# A nanobody against a Sphingomonas CAP domain-containing protein

## The starting design

The starting design was a 120-residue nanobody (VHH), placed against a CAP domain-containing protein from Sphingomonas mainly through its CDR3 loop. A structure prediction model supplied every structure and every effect on binding described here; nothing was measured.

Target sequence: MLARSARDWARYLARTGKFEHSPDSPWWSGPEGENLWAGTVNYYQPEAMVGLWASEKRAYKAGVFPNNSRTGRVEDVGHYTQLIWEKTGAVGCALERGRNEDFLVCRYTQAGNVLGERPI

Starting nanobody: EVQLVESGGGLVQAGGSLRLSCAASGFTFSIDKMYWYRQAPGKEREWVAAITRDGSTKYADSVKGRFTISRDNSKNTVYLQMNSLKPEDTAVYYCNVDSRIPQGFNLNYWGQGTQVTVSS

Co-folded model of the target and the binder:
Amino acid sequence: MLARSARDWARYLARTGKFEHSPDSPWWSGPEGENLWAGTVNYYQPEAMVGLWASEKRAYKAGVFPNNSRTGRVEDVGHYTQLIWEKTGAVGCALERGRNEDFLVCRYTQAGNVLGERPI
Amino acid sequence: EVQLVESGGGLVQAGGSLRLSCAASGFTFSIDKMYWYRQAPGKEREWVAAITRDGSTKYADSVKGRFTISRDNSKNTVYLQMNSLKPEDTAVYYCNVDSRIPQGFNLNYWGQGTQVTVSS
């Protein structure tokens, strides 16, 4: 489910060249989390894409979301906090090639980045 | 400071009506979809209804025709009109909002919930 949903959305992004979040699916017990990545086509390996999300660890501090960034800005850690979110039990990802960019979409259930909860 | 303030729960006889409200404030990023979920004792949380920013709605089969979701974008408030209530509608009702970040991740927030009890 998650991987197919991620692939459908990544194909849309690749087809259109847009960088935007997918619509949520209303048919499971909670909202999905979504991490998006876009960059120069055929330049980055998938491990590097995820590695860029993971590198936000440098700014991460333990605490109650969204207060997890040493910079004071959740934008600097928000991919990473979803990656490490303890309550999240499933992930599905897809990578699709567009005209100028590769697009990686990962979707998560239970959604992380819940304000007022701790990532771990 | 982000806040979701739920109201309108209570005790009602079967066949009666209640109107729930959830006012969202303090969000730095736009609110895309707003949701109602519910959780009965001993059961998993289940989706009830969703409404998009442009007003499109979806409902779980169990409430279709009896419940109506609506929103007031000027007040960032979502409503759930619940008619023809049944004892099986007894649950804590949760507001959920999803805020999508241009950098490619989402934020999620759950309200604390409001109790709805339908007596037979």

Residues are numbered sequentially along each chain, not by an antibody scheme. In CDR3, Arg100 and Ile101 lay by the target's His21, while Gln103 to Phe105 met the helical segment carrying its Glu75, Gly78 and His79. The binder's Asn106 to Tyr109 ran past the target's Pro31, Gly33 and Glu34 and along the loop holding Asn113 and Leu115. Many of the hydrogen bonds used the binder's backbone. CDR1 and the framework supplied peripheral contacts, including Tyr37 and Trp110 against the target's Pro31.

Each mutant was made from the working design, meaning the best one up to that point, and compared with it.

## The CDR3 segment from Gly104 to Asn108

Consider Asn108Ser, which was predicted to worsen binding. The asparagine had rested on the target's Pro31, with its backbone hydrogen-bonded to those of Asn113 and Leu115. Serine has the same backbone groups, yet the mutant could not be placed reliably. Its shorter side chain may have covered too little of the proline.

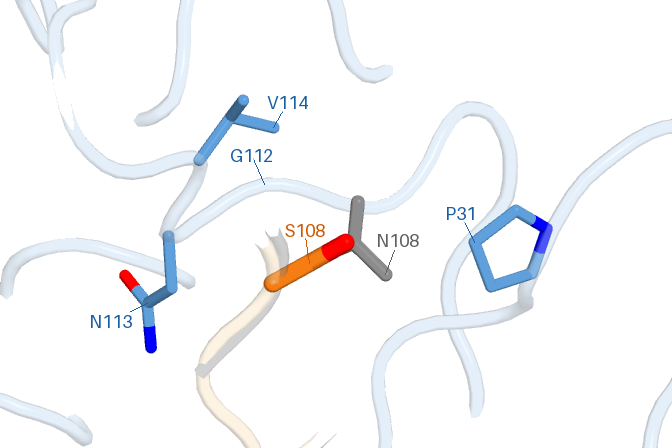
Asn108Ser near the target's Pro31, Asn113 and Val114, with the old side chain in gray, the new one in orange and target residues in blue. These views use one predicted model apiece and draw its polar contacts as dashes; a bond that most other predictions lack is treated as absent in the text.

Gly104Tyr weakened predicted binding. The glycine had made backbone hydrogen bonds to the target's Leu36 and His79, and with tyrosine the model settled on no convincing complex. Glycine allows a close approach and unusual backbone angles, either of which a bulky ring could have prevented.

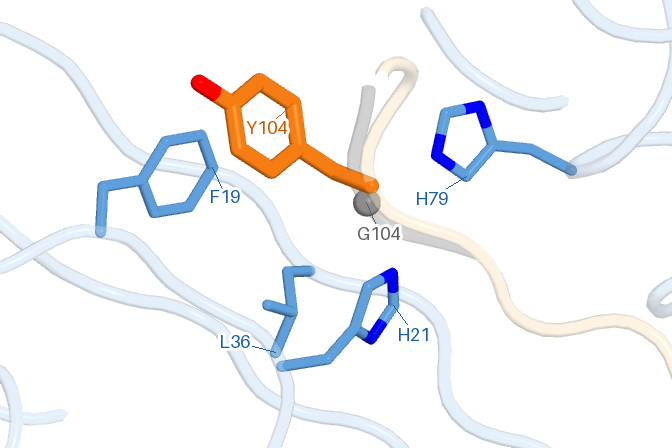
Gly104Tyr with the target's Phe19, His21, Leu36 and His79.

The modelled interaction of the Phe105Gln mutant lost strength against the working design. The phenylalanine had lain against the target's Glu75, Gly78 and His79, with a backbone hydrogen bond to His21. The mutant's position was uncertain. A helix glycine such as Gly78 leaves a shallow hollow, which a flexible, polar glutamine probably filled less well than a flat ring.

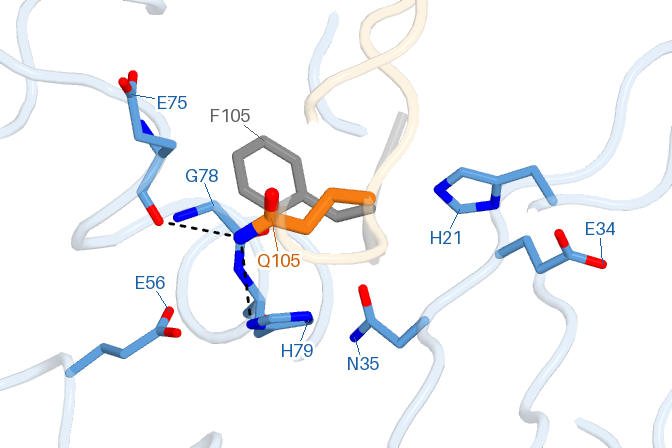
Phe105Gln with the target's His21, Glu75, Gly78 and His79.

For Phe105Tyr, the computed outcome was negative for binding. Tyrosine adds only a hydroxyl to the ring that had sat on the target's helix, yet no dependable binding mode emerged. That hydroxyl may have lacked room or a hydrogen-bonding partner.

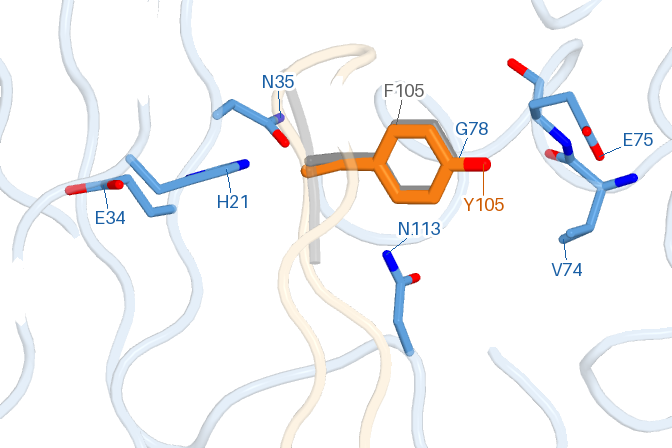
Phe105Tyr with the target's Glu34, Asn35, Glu75 and Gly78.

With the working design as the baseline, Phe105Leu lowered predicted affinity. This mutant also lacked a well-defined placement. Leucine is hydrophobic but smaller and branched, suggesting that the surface around the target's Gly78 needed a broad, flat face as well as nonpolar character.

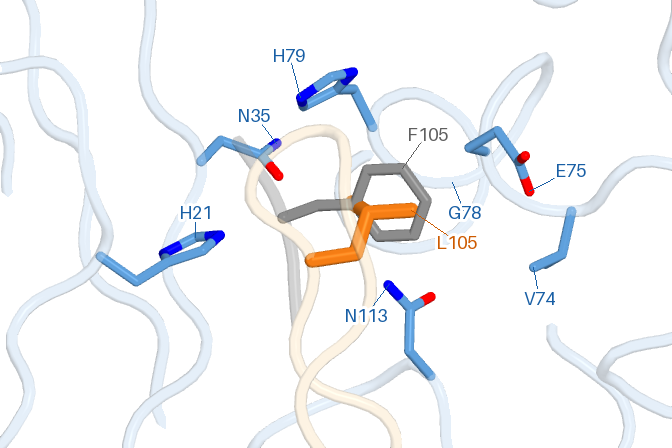
Phe105Leu with the target's Val74, Glu75, Gly78 and His79.

Phe105Trp, by the prediction, tended to leave binding alone. Tryptophan kept the phenylalanine's contacts and also reached the target's Phe65 and Val74, while the binder's Leu107 came against Asn113. The site evidently accepted a larger aromatic face, though the extra contact brought no clear benefit. The working design kept Phe105.

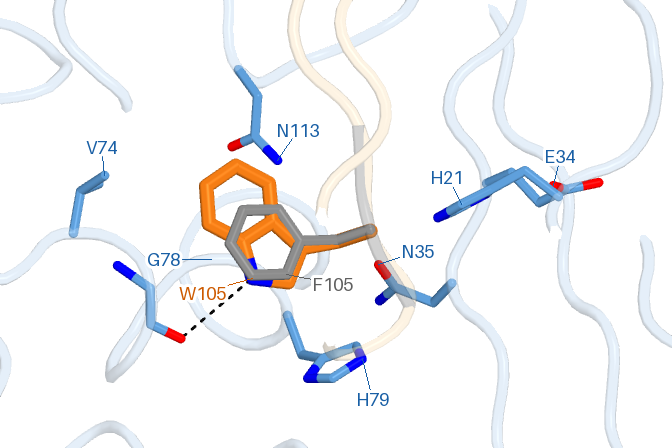
Phe105Trp with the target's His21, Val74, Glu75, Gly78 and His79.

Asn108Phe improved predicted binding and was carried forward. The backbone bonds to the target's Asn113 and Leu115 remained, and the side chain now covered Glu32, Gly33 and Ala111 as well as Pro31. Nearby, the binder's Phe105 gained contact with the target's Val74, Asn106 with Glu34, and Leu107 with Asn113. Proline, glycine and alanine present a low, largely nonpolar surface, and a ring lying across it probably helped seat the whole segment.

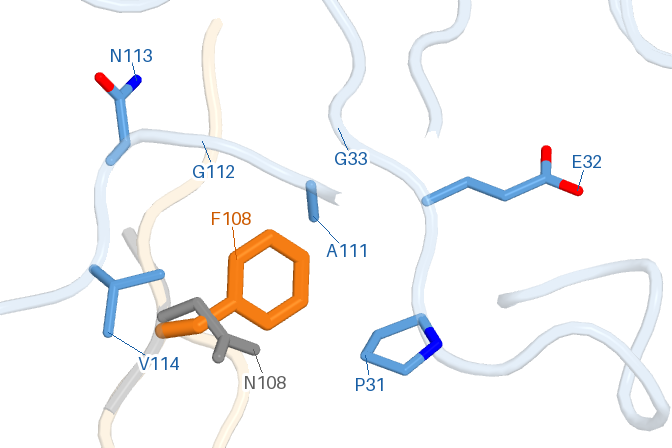
Asn108Phe with the target's Pro31, Glu32, Gly33 and Ala111.

## The flanks of CDR3

With Asp98Glu and Arg100His together, the modelled interaction gained greatly in strength, and both edits entered the working design. Neither acid at position 98 touched the target consistently. Histidine stayed against the target's His21 but lacked the arginine's hydrogen bond to the Ser22 backbone, and the binder's Asn106 gained a backbone-to-backbone bond with the target's Glu34. The pair may have favored a better-fitting loop shape, but neither edit was tested alone, so the credit could not be divided.

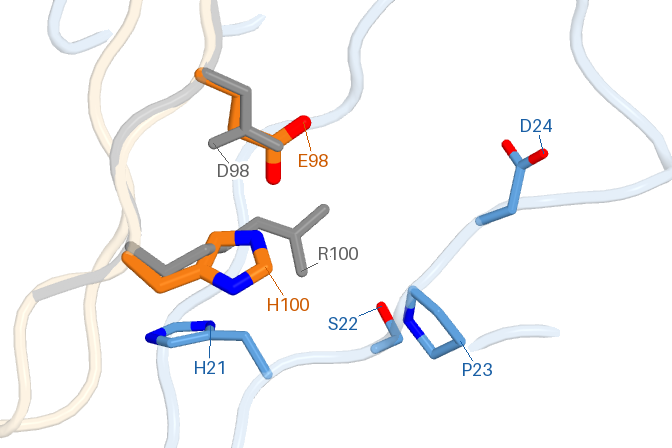
Arg100His and Asp98Glu, with the target's His21, Ser22, Pro23 and Asp24.

The computed outcome of Tyr109Ser was positive for binding, and the serine joined the working design. Both side chains touched the target's Leu115, so the contacts did not explain the gain. They did suggest that a large ring was unnecessary there.

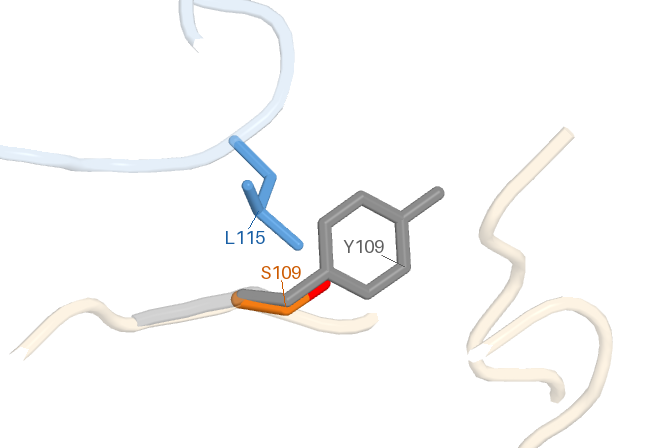
Tyr109Ser beside the target's Leu115.

Asn96Phe kept predicted affinity at about the working design's level and was not retained. The asparagine had only grazed the target's Pro31, whereas phenylalanine rested on it, as did the binder's Tyr35. The binder's Ile101 gained a backbone bond to the target's His21, and Lys33 traded a hydrogen bond to Pro23 for contact with Asp24. However, the binder's Tyr37 and Trp47 lost contact with the target's Gly30 and Trp27, respectively. The gains and losses may have cancelled.

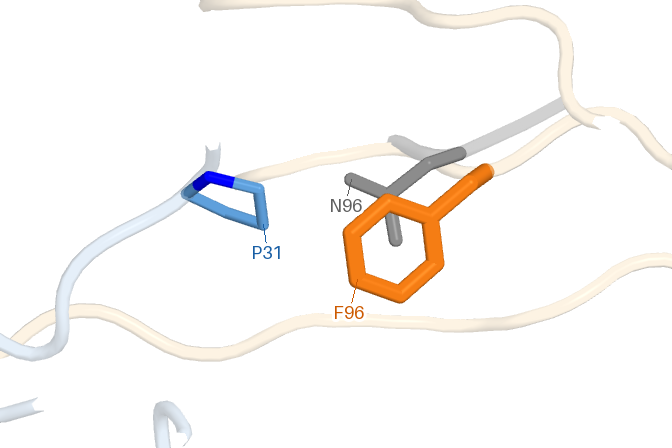
Asn96Phe beside the target's Pro31.

## Around the target's His21, Pro23 and Glu75

Consider Ile101Ser, which was expected to worsen binding. The isoleucine had brushed the target's His21 and Glu75, and serine brushed only His21. The binder's Phe29 gained contact with the target's Glu75, but Leu107 came away from Leu115. With so little direct contact, the branched isoleucine may have mattered mostly for the shape of CDR3.

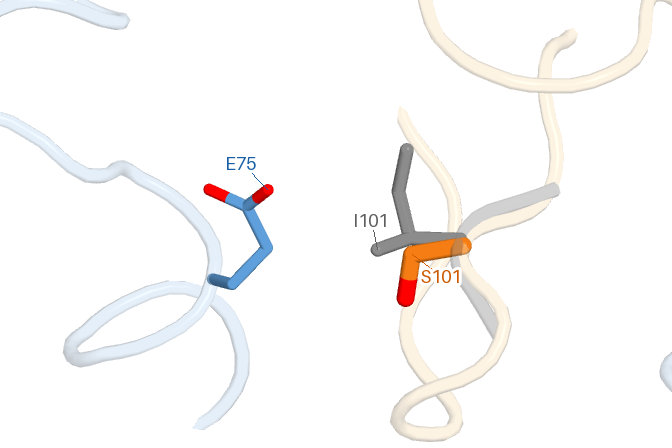
Ile101Ser near the target's Glu75.

Arg53Lys and Gln103Tyr together weakened predicted binding. Position 53, in CDR2, had no lasting contact with the target in either form. Tyrosine at 103 reproduced the glutamine's contact with the target's Glu75 and its backbone bond to His79. The contacts left the loss unexplained, and it could not be assigned to either edit.

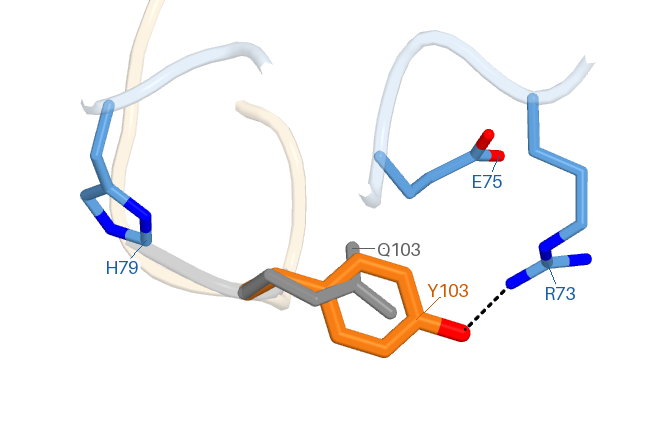
Gln103Tyr with the target's Arg73, Glu75 and His79.

The modelled interaction of the Thr52Ser mutant kept roughly the strength of the working design. This CDR2 threonine had made no persistent target contact. Serine came just within reach of the target's Pro23, and the binder's Tyr35 gained a hydrogen bond to Ser25. These peripheral additions apparently counted for little, and Thr52 stayed.

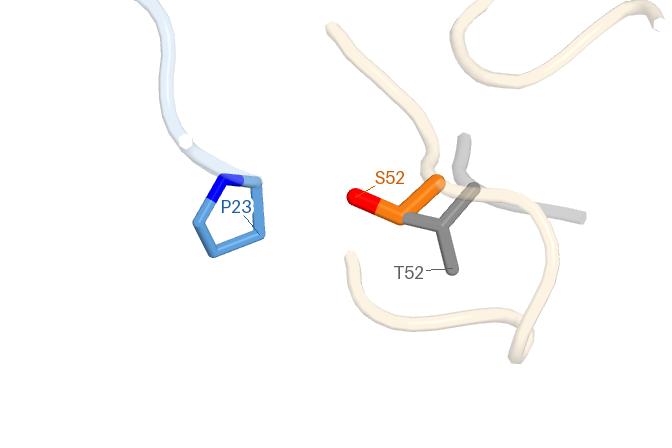
Thr52Ser near the target's Pro23.

For His100Gly combined with Ser109Tyr, the computed outcome was negative for binding. Glycine gave up most of the histidine's contact with the target's His21, although the binder's Ile101 gained a backbone bond to that residue. Position 109 still touched the target's Leu115. Because restoring tyrosine reversed an earlier gain, this mutant did not establish how much the histidine itself was worth.

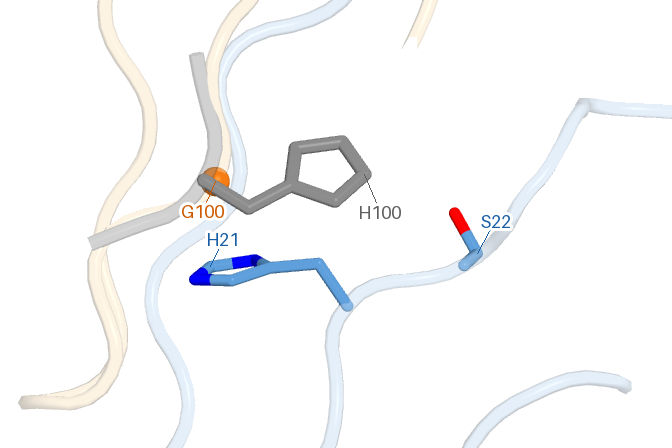
His100Gly with the target's His21 and Ser22.

Taking the working design as the baseline, Ile101Gly lowered predicted affinity. Like serine, glycine retained a faint contact with the target's His21 and lost the one with Glu75. The contacts changed little, but both results fitted the idea that a substantial side chain here helped support the loop.

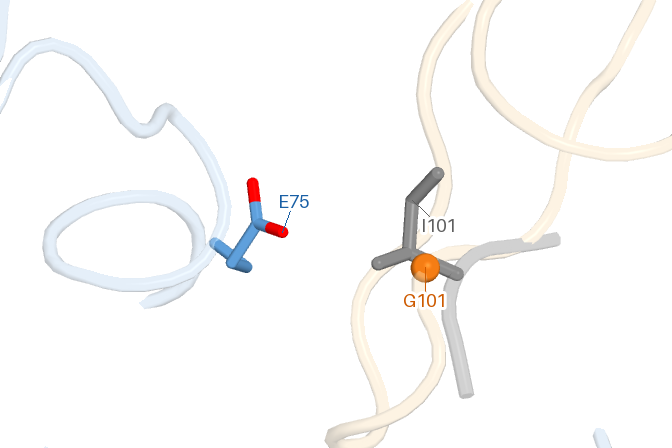
Ile101Gly near the target's Glu75.

## The target's helix and the Pro31 patch

Consider Pro102Tyr with Phe105Met, a pair predicted to worsen binding. Position 102 only skimmed the target's Phe19 with either residue. Methionine kept the backbone bond to the target's His21 and the contacts with Glu75, Gly78 and His79, but no longer reached Val74. The binder's Leu107 also lost contact with the target's Asn113 and Leu115. Removing the ring at 105 was a plausible cause given the earlier mutants, but replacing the rigid proline could also have loosened the loop.

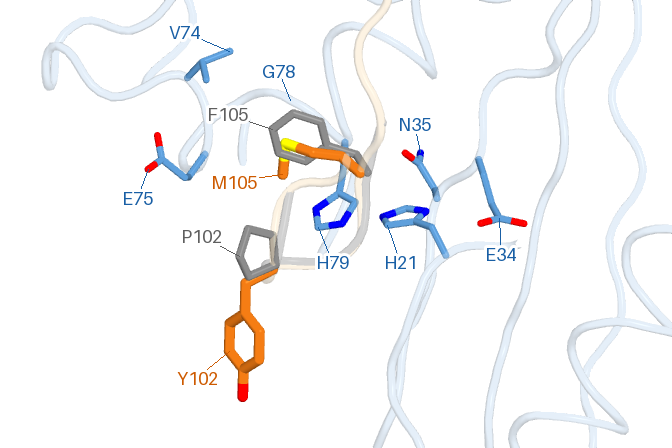
Phe105Met and Pro102Tyr, with the target's His21, Val74, Glu75, Gly78 and His79.

Phe108Ile weakened predicted binding. Isoleucine preserved the backbone bonds to the target's Asn113 and Leu115 and the contact with Pro31, and it picked up Val114. It left Glu32, Gly33 and Ala111 uncovered. As at position 105, hydrophobicity alone seemed insufficient without the reach and flatness of a ring.

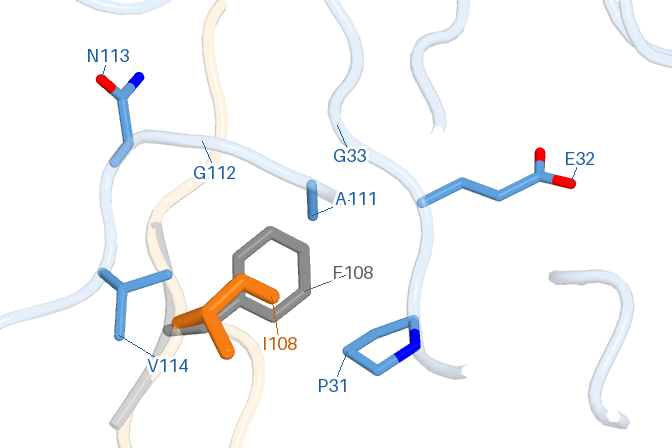
Phe108Ile with the target's Pro31, Glu32, Gly33, Ala111 and Val114.

## The overall best design

The best design carried Asp98Glu, Arg100His, Asn108Phe and Tyr109Ser, all in CDR3. It was predicted to bind far better than the starting design, and its interface was modelled with confidence.

Its sequence: EVQLVESGGGLVQAGGSLRLSCAASGFTFSIDKMYWYRQAPGKEREWVAAITRDGSTKYADSVKGRFTISRDNSKNTVYLQMNSLKPEDTAVYYCNVESHIPQGFNLFSWGQGTQVTVSS

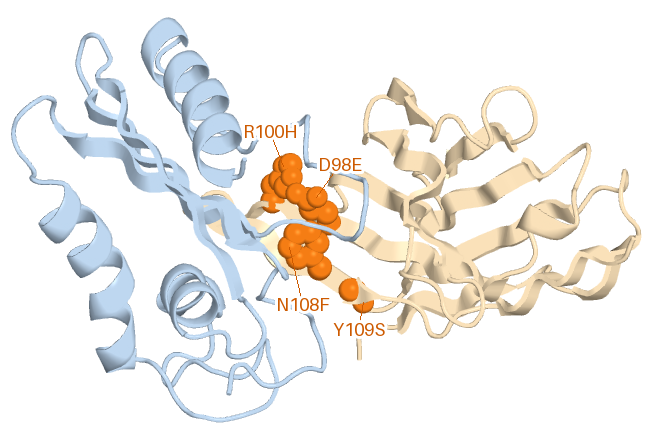
The whole final complex, with the target in pale blue, the binder in pale orange and the side chains that differ from the start as orange spheres.

## What this target wants from a binder

The predictions favored a CDR3 whose residues 103 to 108 laid a hydrogen-bonded backbone along the target's Glu34, Leu36, His79, Asn113 and Leu115, with two aromatic side chains as anchors. At binder position 105, over the target's Val74 to His79, they favored phenylalanine or tryptophan over glutamine, leucine or tyrosine. At 108, phenylalanine spanning the target's Pro31 to Gly33 and Ala111 did better than asparagine or isoleucine, and serine fell below asparagine. The binder's Leu107 lay between these anchors, against the target's Phe65, Asn113 and Leu115, but was never varied.

Around that core, the predictions favored glycine over tyrosine at binder position 104, isoleucine over serine or glycine at 101, and serine over tyrosine at 109. Glu98 and His100 gave the largest predicted gain, but were supported only as a pair. The changes to avoid were removing either aromatic anchor, adding a hydroxyl to the ring at 105, crowding 104 and trimming 101. Extra contacts from positions 52 and 96 left predicted binding about where it was.